Scientist: The target is a DUF721 domain-containing protein from Kutzneria: MTTIAEPIVLRALPDYEPKPGPPPRPTHLARRRLRVVADPPPASPPVGEVPPAVASRIRNLINQVLEAIDGRRPVVQLRQQFTPTAYGSIETRARGRTTTHRSRLRSLHAQQPVEGIVEACGIAEIDTRLRALAAQFEVREPLRCNVFRVL

The starting nanobody, numbered sequentially rather than by an antibody scheme, is: QLQLQESGPGLVKPSETLSLTCTVSGGSVSGSGILNGWIRQPPGKGLEWIGHIFNGESTLYNPSLENRVTISVDTSKNQFSLKLSSVTAADTAVYYCARDVYDIETDTVDYYRGQGTLVTVSS

Modelled complex:
């Protein structure tokens, strides 16, 4: 007997902001066990779900990185929340910065492959160009960024 | 009504290359603000991103997999693909293709995901 947990999809993770558009759909209908007869075995707990409070903290930290890259925030303010490698990557991008265009986070999706580790990806506008980003966070106090990469 | 559909073998032998294709219907596979990618969920574990290709050109891979992963686009077939080399049983998972599109003129984001396909790595 093979038990496959229902996939926890990137888009099923809450966006840090509610999507504008159609009303939410019931994602867990009060399905009778009979109606979902080919149901998987007893429901596994949601896997990969990122709590809204954690998602907000991640979005805030990423926005602080974008401010640093723009030269609007001293990079040193971020030192305690980044590993040395991730901090160095941000510091390098902040050099030669311009302040004429404010960087913006345009989309962000996050998922939790294992408890306490959140992986995020999305699109940012940096220097008037759309860039992809990816980051990994350790959920703790304070939040720790282990990896931060921009294309 | 954009749709994503995964295709590829459901069974791969250890040490071989896992190869999947995602066919995009109702939209272009590449273009400005288009982030296409792959995620997976091993049995009993959470979702893990594998990597993305941005604007059909630039790739961004999960560091834990980047030595084994290639994501590419075939615009003539309107598809993007995943190759994961040197697979082991740990690579058994449900694999999903996904797409994130930002439209700067409307300031909107659209997100799409395929239904997923199980790939088993077994002798």
């Amino acid at each position: 007997m093979t038990t496959i947990a229902e996939p926890i999809v990137l888009r099923a993770l809450p966006d840090y902001e509610p999507k504008p558009g159609p009303p939410p759909r019931p994602t867990h209908l009060a399905r009778r066990r009979l109606r979902v007869v080919a149901d998987p075995p007893p429901a596994s707990p949601p896997v990969g779900e990122v709590p809204p409070a954690v998602a907000s903290r991640i979005r805030n930290l990423i926005n602080q990185v974008l401010e640093a890259i723009d030269g609007r925030r001293p990079v040193v303010q971020l030192r305690q929340q980044f590993t040395p490698t991730a901090y160095g990557s941000i510091e390098t991008r902040a050099r030669g910065r311009t302040t004429t265009h404010r960087s913006r986070l345009r989309s962000l999706h996050a998922q939790q492959p294992v408890e306490g580790i959140v992986e995020a990806c999305g699109i940012a506008e940096i220097d008037t160009r759309l860039r992809a980003l990816a980051a990994q966070f350790e959920v703790r106090e304070p939040l720790r960024c282990n990896v931060f990469r921009v294309l | 009504q954009l749709q994503l559909q995964e295709s590829g073998p459901g069974l791969v032998k250890p040490s071989e290359t896992l190869s999947l294709t995602c066919t995009v219907s109702g939209g272009s596979v590449s273009g400005s603000g288009i982030l296409n990618g792959w995620i997976r969920q091993p049995p009993g574990k959470g979702l893990e991103w594998i990597g993305h290709i941005f604007n059909g050109e630039s790739t961004l891979y999960n560091p834990s997999l980047e030595n084994r992963v290639t994501i590419s686009v075939d615009t003539s077939k309107n598809q993007f693909s995943l190759k994961l080399s040197s697979v082991t049983a740990a690579d058994t998972a449900v694999y999903y293709c996904a797409r994130d599109v930002y439209d700067i003129e409307t300031d909107t984001v659209d997100y799409y995901r395929g239904q997923g396909t199980l790939v088993t790595v077994s002798s």

Colleague: Every structure, gain and loss here is a computational estimate, not a measurement.

Scientist: The first candidate changes binder Leu60 to Ile and Asp100 to Pro. In CDR2, Leu60 rests against target Ala132, Leu133 and Leu151. In CDR3, Asp100 hydrogen-bonds to target Ser107 and His109. Does the pair raise binding?

Colleague: It doesn't; predicted binding falls sharply, and no reliable pose emerges. Proline cannot make aspartate's hydrogen bonds, which may matter, though isoleucine could share the blame.

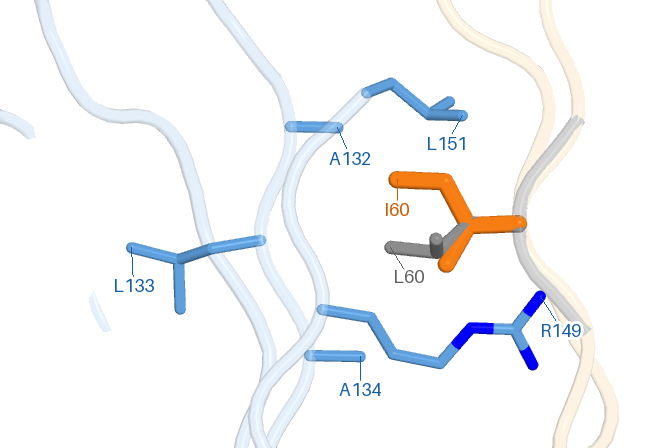
Leu60 to Ile is overlaid on the earlier pose near target Ala132, Leu133 and Leu151, with the old side chain gray, the new one orange and target residues blue. Each close-up shows one of several predicted models, with close polar atoms joined by dashes; some don't hold up in repeat predictions, and the text doesn't count them.

Scientist: Binder Tyr102 hydrogen-bonds to target Arg106 and touches target Leu130, while binder Asp107 forms a salt bridge with that arginine. With Tyr102 to His and Asp107 to Phe, is binding poorer or stronger than in the working design?

Colleague: Far poorer, by prediction. The new contacts are uncertain, but phenylalanine removes a negative charge beside the arginine, a plausible cost.

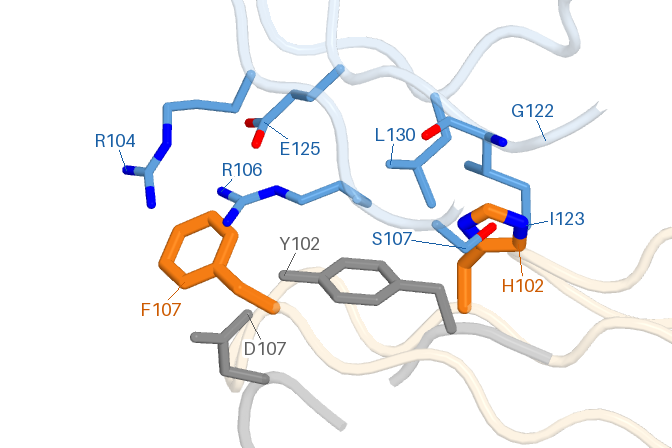
Tyr102 to His and Asp107 to Phe are overlaid on the earlier pose near target Arg106 and Leu130.

Scientist: Binder Ser32, in CDR1, only grazes target Leu130. Does Ser32 to Met, with Tyr102 to Trp, give the target a stronger partner?

Colleague: No, a much weaker one in the model, with no dependable placement. Tryptophan may be too bulky here, but its effect cannot be separated from methionine's.

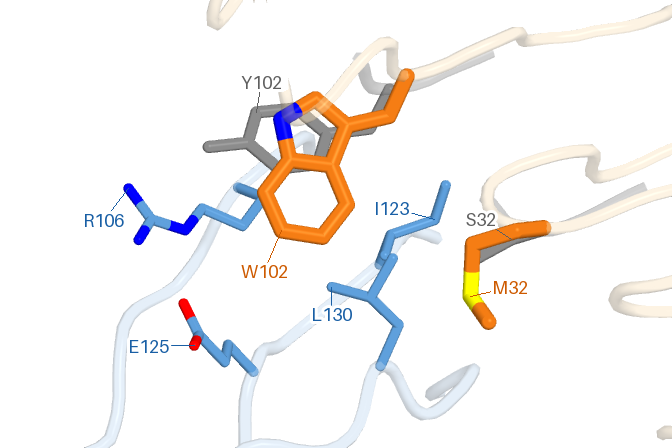
Tyr102 to Trp and Ser32 to Met are overlaid on the earlier pose near target Arg106 and Leu130.

Scientist: What do Asp100 to Tyr and Tyr102 to Trp do to the complex? The old residues hydrogen-bond to the target strand bearing Arg106, Ser107 and His109.

Colleague: They are predicted to weaken it greatly. The geometry is unresolved, though two enlarged side chains could disrupt those bonds.

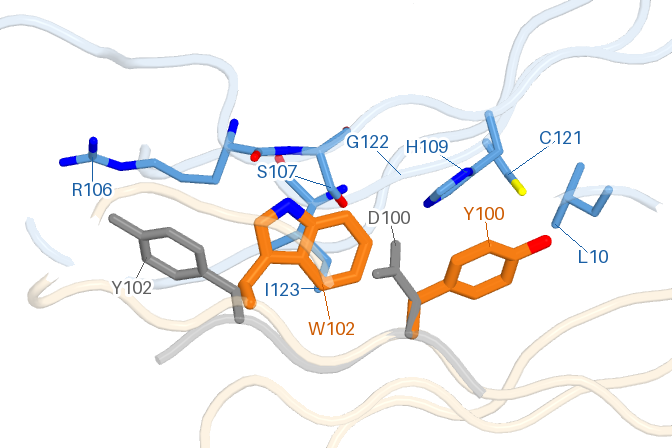
Asp100 to Tyr and Tyr102 to Trp are overlaid on the earlier pose near target Arg106, Ser107 and His109.

Scientist: Say whether Ser32 to Leu and Tyr102 to Gln, both at binder positions beside target Leu130, raise binding.

Colleague: They don't; computed binding drops steeply. Without a trustworthy pose, the contacts cannot explain why.

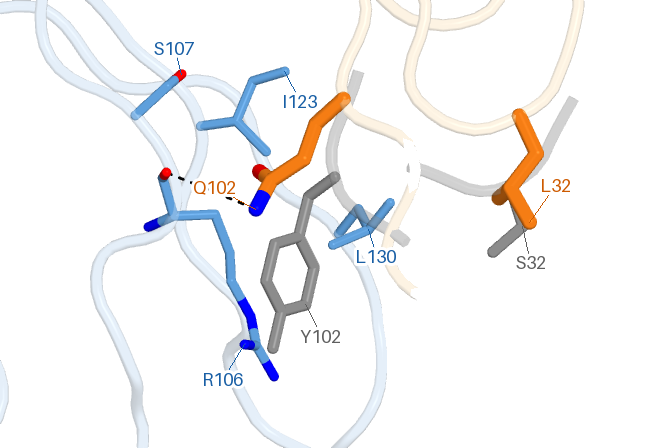
Tyr102 to Gln and Ser32 to Leu are shown with target Arg106, Ile123 and Leu130.

Scientist: Take Tyr61 to Gln and Asp100 to Glu. Binder Tyr61 has a backbone hydrogen bond with target Arg149, and Asp100 engages target Ser107 and His109. Does this candidate bind less well or better?

Colleague: Less well, the prediction says, and its placement is uncertain. Glutamate keeps the charge but is longer, so reach may matter at position 100, although the other mutation clouds that reading.

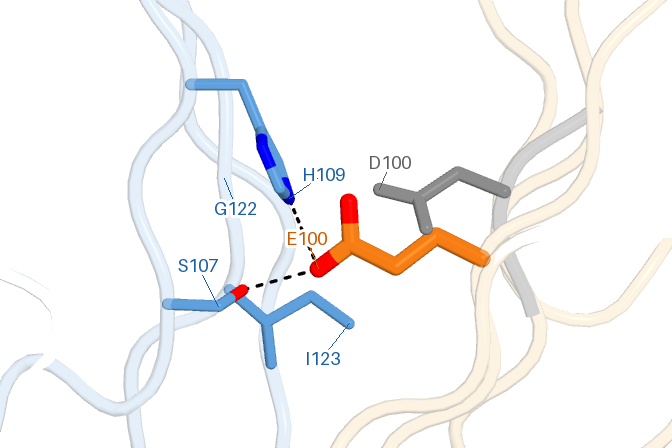
Asp100 to Glu is shown with target Ser107 and His109.

Scientist: Could you check whether Leu60 to Tyr and Asp100 to Met make a stronger partner? They replace the binder's contacts around target Leu133 and His109, respectively.

Colleague: A far weaker one is expected, with no clear binding mode. Methionine lacks the carboxylate, and tyrosine may fit the leucine's nonpolar patch badly.

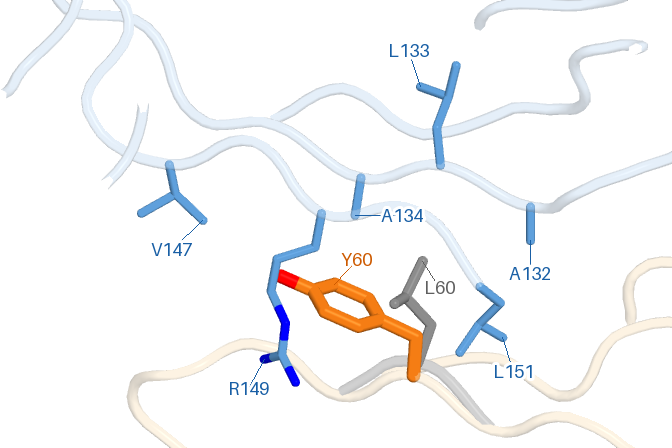
Leu60 to Tyr is overlaid on the earlier pose near target Ala132, Leu133 and Leu151.

Scientist: How do Asp100 to Ile and Tyr112 to Phe affect the complex? Unlike the hydrogen-bonding aspartate, binder Tyr112 has no lasting target contact.

Colleague: They weaken the modelled complex severely, leaving no credible pose. Losing the polar bonds at position 100 seems the likelier cause.

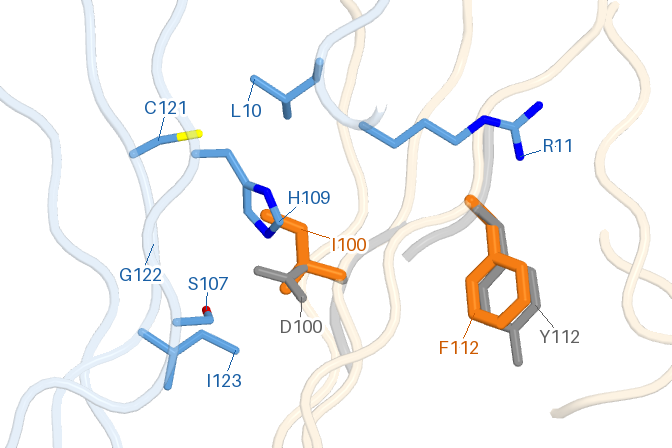
Asp100 to Ile and Tyr112 to Phe are overlaid on the earlier pose near target Ser107 and His109.

Scientist: Do Tyr102 to Ala and Ile104 to Arg raise binding? The tyrosine lies against target Arg106 and Leu130, while binder Ile104 makes no consistent contact.

Colleague: They do, by a large predicted margin, and this becomes the working design. Binder Ala102 nestles against target Ile123 and Leu130. Binder Arg104 reaches target Glu125, Thr128 and Leu130, hydrogen-bonding to the threonine's backbone. The pose shifts: target Arg106 gains a backbone hydrogen bond with binder Asp103 and contact with binder Val109, while binder Asp107 forms a salt bridge with the target's own Arg104. Perhaps the small alanine lets CDR3 settle while the long arginine extends its reach, but neither earns the credit alone.

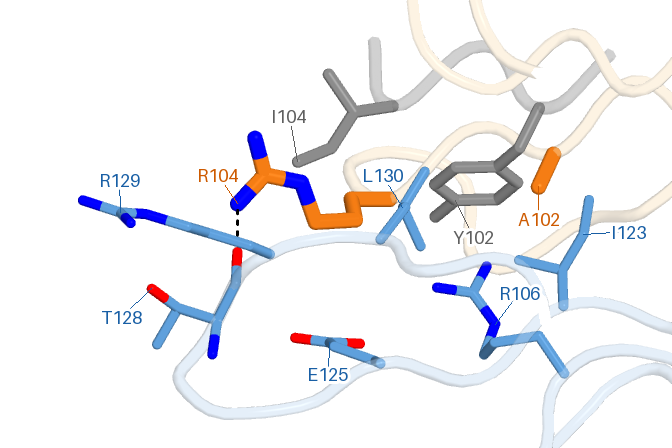
Tyr102 to Ala and Ile104 to Arg are shown with target Ile123, Glu125, Thr128 and Leu130.

Scientist: Next come Ala102 to Asp and Asp110 to Phe. The alanine touches target Ile123 and Leu130, and binder Asp110 has no regular target partner. Is binding poorer or stronger than in the new working design?

Colleague: Much poorer, as computed, with the pose undetermined. A charge against those two hydrophobic side chains would probably be costly.

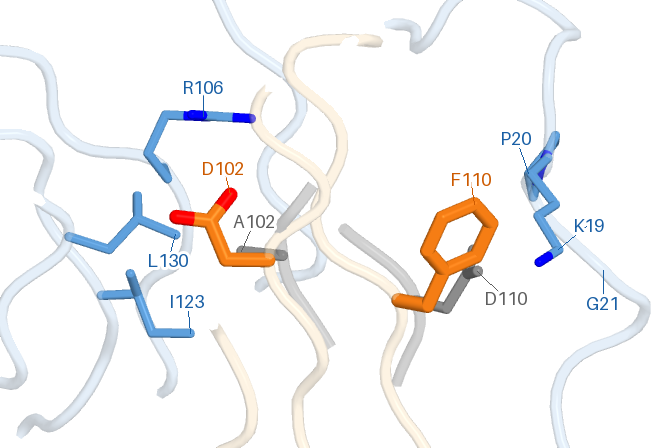
Ala102 to Asp and Asp110 to Phe are overlaid on the earlier pose with target Lys19, Ile123 and Leu130.

Scientist: Do Leu60 to Tyr and Asp100 to Met make a stronger partner in this background? Binder Leu60 now also touches target Ala134 and Arg149, and binder Asp100 keeps its hydrogen bonds.

Colleague: No, again a much weaker one is predicted, without a settled pose. The altered CDR3 apparently cannot make up for this pair.

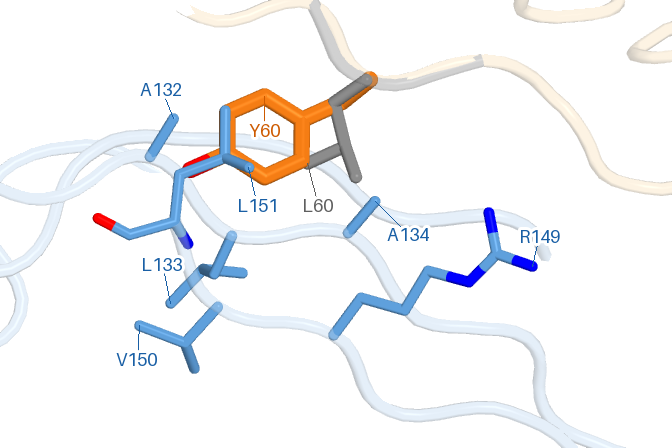
Leu60 to Tyr is overlaid on the earlier pose near target Ala134, Arg149 and Leu151.

Scientist: Binder Phe54 covers target Ile123, Leu130, Arg131 and Ala132, adjoining the patch under binder Leu60. What do Phe54 to Asp and Leu60 to Met do to the complex?

Colleague: They weaken it in the prediction, and the binder sits differently. Its Asp54 only brushes target Arg106 and Leu130, while its Met60 moves onto target Ile123 and Leu130. Trading an aromatic ring for a charge on this largely nonpolar surface may drive the rearrangement.

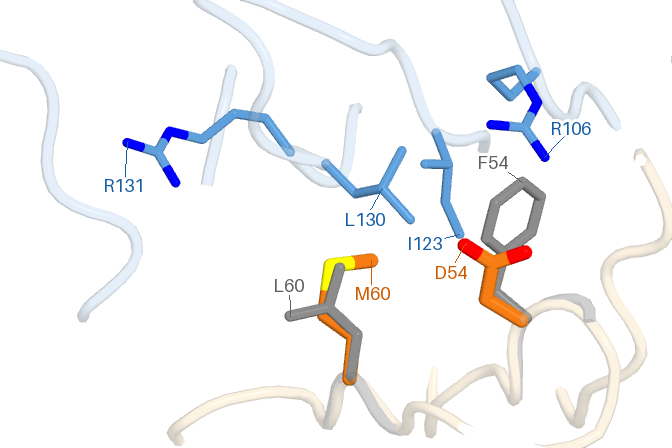
Phe54 to Asp and Leu60 to Met are shown near target Ile123 and Leu130, with the old binder overlaid on the new pose.

Scientist: Say whether Tyr61 to Ser and Asp110 to Tyr raise binding. Binder Tyr61 now just skims target Arg149, and binder Asp110 still lacks a stable contact.

Colleague: They don't; they lower predicted binding. Neither position gains a contact, but the pose shifts and binder Arg104 loses its packing against target Glu125 and Thr128. The cost may therefore be indirect.

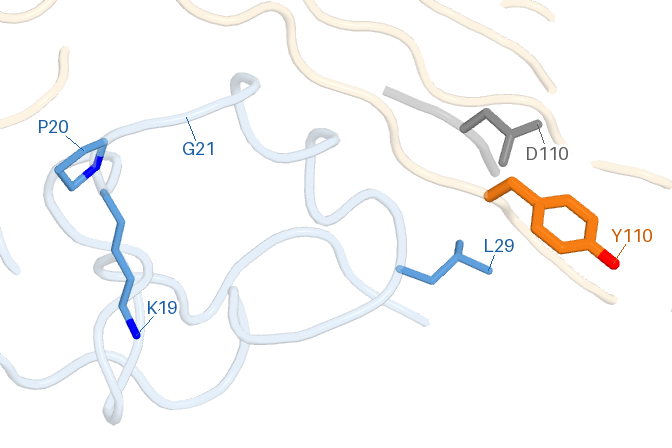
Asp110 to Tyr is shown with target Lys19, Pro20, Gly21 and Leu29.

Scientist: Neither Ser32 nor Thr106 of the working design touches the target consistently. With Ser32 to Glu and Thr106 to Ile, does it bind more poorly or more strongly?

Colleague: More strongly, by prediction, so both mutations join the working design. Binder Glu32 makes no lasting contact, and Ile106 only grazes target Arg106. The pose shifts, adding a hydrogen bond between the backbones of binder Gly46 and target Pro113. That may help, but the mutated residues' own contacts don't explain the gain.

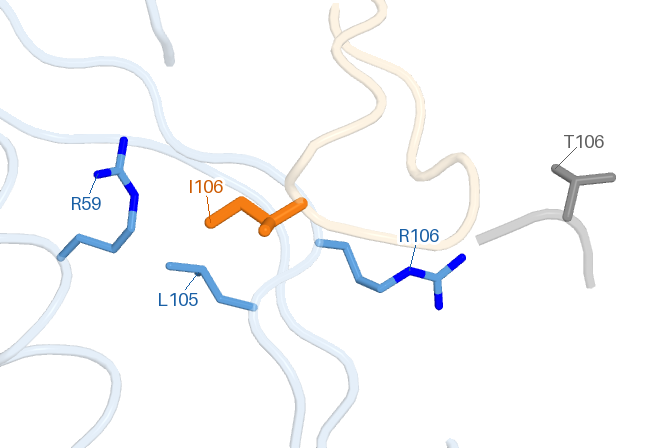
Thr106 to Ile is shown near target Arg59, Leu105 and Arg106, with the old binder overlaid on the new pose.

Scientist: Binder Asp100 and Tyr111 both lean on target His109, and the aspartate now touches target Ile123 too. Do Asp100 to Tyr and Tyr111 to Ser give a stronger partner?

Colleague: No, a far weaker one in the model. Binder Tyr100 still meets the histidine but lacks the hydrogen bonds, and Ser111 hardly reaches it. As the pose shifts, binder Leu35, Glu48 and Ala102 lose contact with target Gly122, Pro113 and Leu130, respectively. The grip around the histidine may position the wider interface.

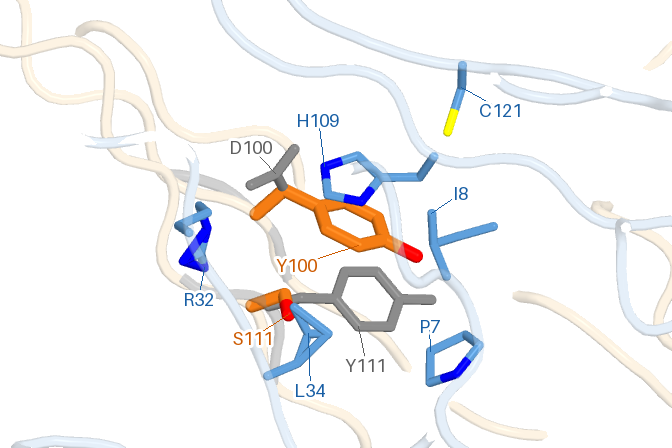
Asp100 to Tyr and Tyr111 to Ser are shown near target His109 and Cys121, with the old binder overlaid on the new pose.

Scientist: What do Phe54 to Leu and Asp100 to Tyr do to the complex? The ring lies over target Ile123 and Leu130, and the aspartate bonds to target Ser107 and His109.

Colleague: They greatly reduce its computed strength, and no pose is convincing. Leucine stays hydrophobic but offers less surface, which may compound the loss of the carboxylate.

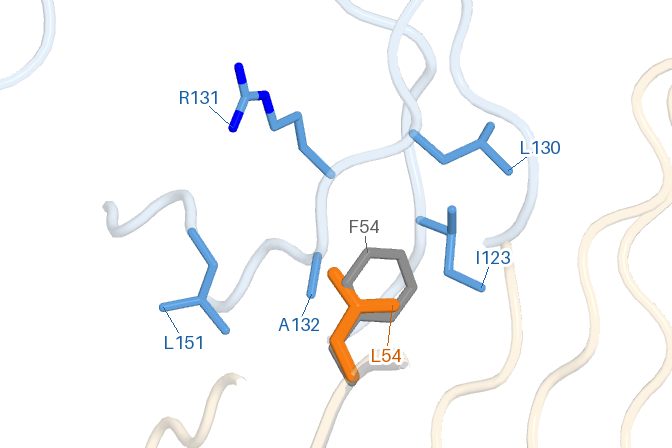
Phe54 to Leu is overlaid on the earlier pose near target Ile123, Leu130 and Ala132.

Scientist: Which design is best overall?

Colleague: The one carrying Ser32 to Glu, Tyr102 to Ala, Ile104 to Arg and Thr106 to Ile. It is predicted to bind far better than the start, with moderate confidence in its interface. Its sequence is: QLQLQESGPGLVKPSETLSLTCTVSGGSVSGEGILNGWIRQPPGKGLEWIGHIFNGESTLYNPSLENRVTISVDTSKNQFSLKLSSVTAADTAVYYCARDVADREIDTVDYYRGQGTLVTVSS

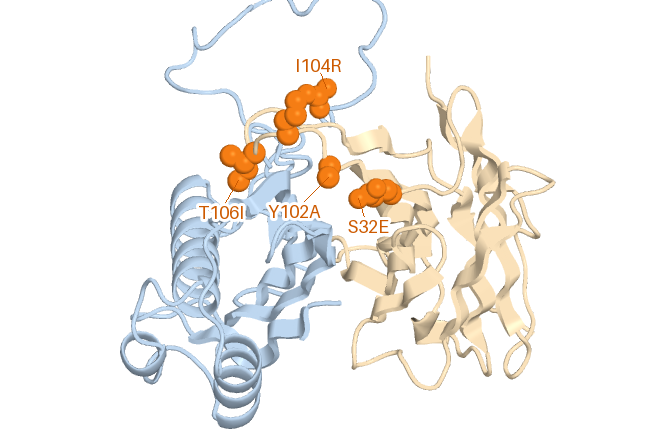
The whole final complex shows the target in pale blue and the binder in pale orange, with side chains that differ from the start as orange spheres.

Scientist: What does this target want from a binder?

Colleague: The predictions favor hydrophobic cover for its strands, with binder Phe54 over target Ile123 and Leu130, and binder Leu60 over target Leu133, Ala134 and Leu151. The framework also takes part, though no candidate varies it: binder Trp49 and Asn62 engage target Glu119, and binder Glu66 pairs with target Arg149.

In CDR3, they favor the short, acidic Asp100 bonding to target Ser107 and His109, with aromatic Tyr111 against that histidine. They also favor small, nonpolar Ala102 together with Arg104, which in the final model makes a backbone hydrogen bond with target Arg106. Binder Glu32 and Ile106 are favored as a pair despite little direct contact.

They disfavor replacing binder Asp100, even with glutamate, putting an acid at 54 or 102, or putting tyrosine at 60 or tryptophan at 102. Because every candidate changes two residues, each single-position preference remains an inference.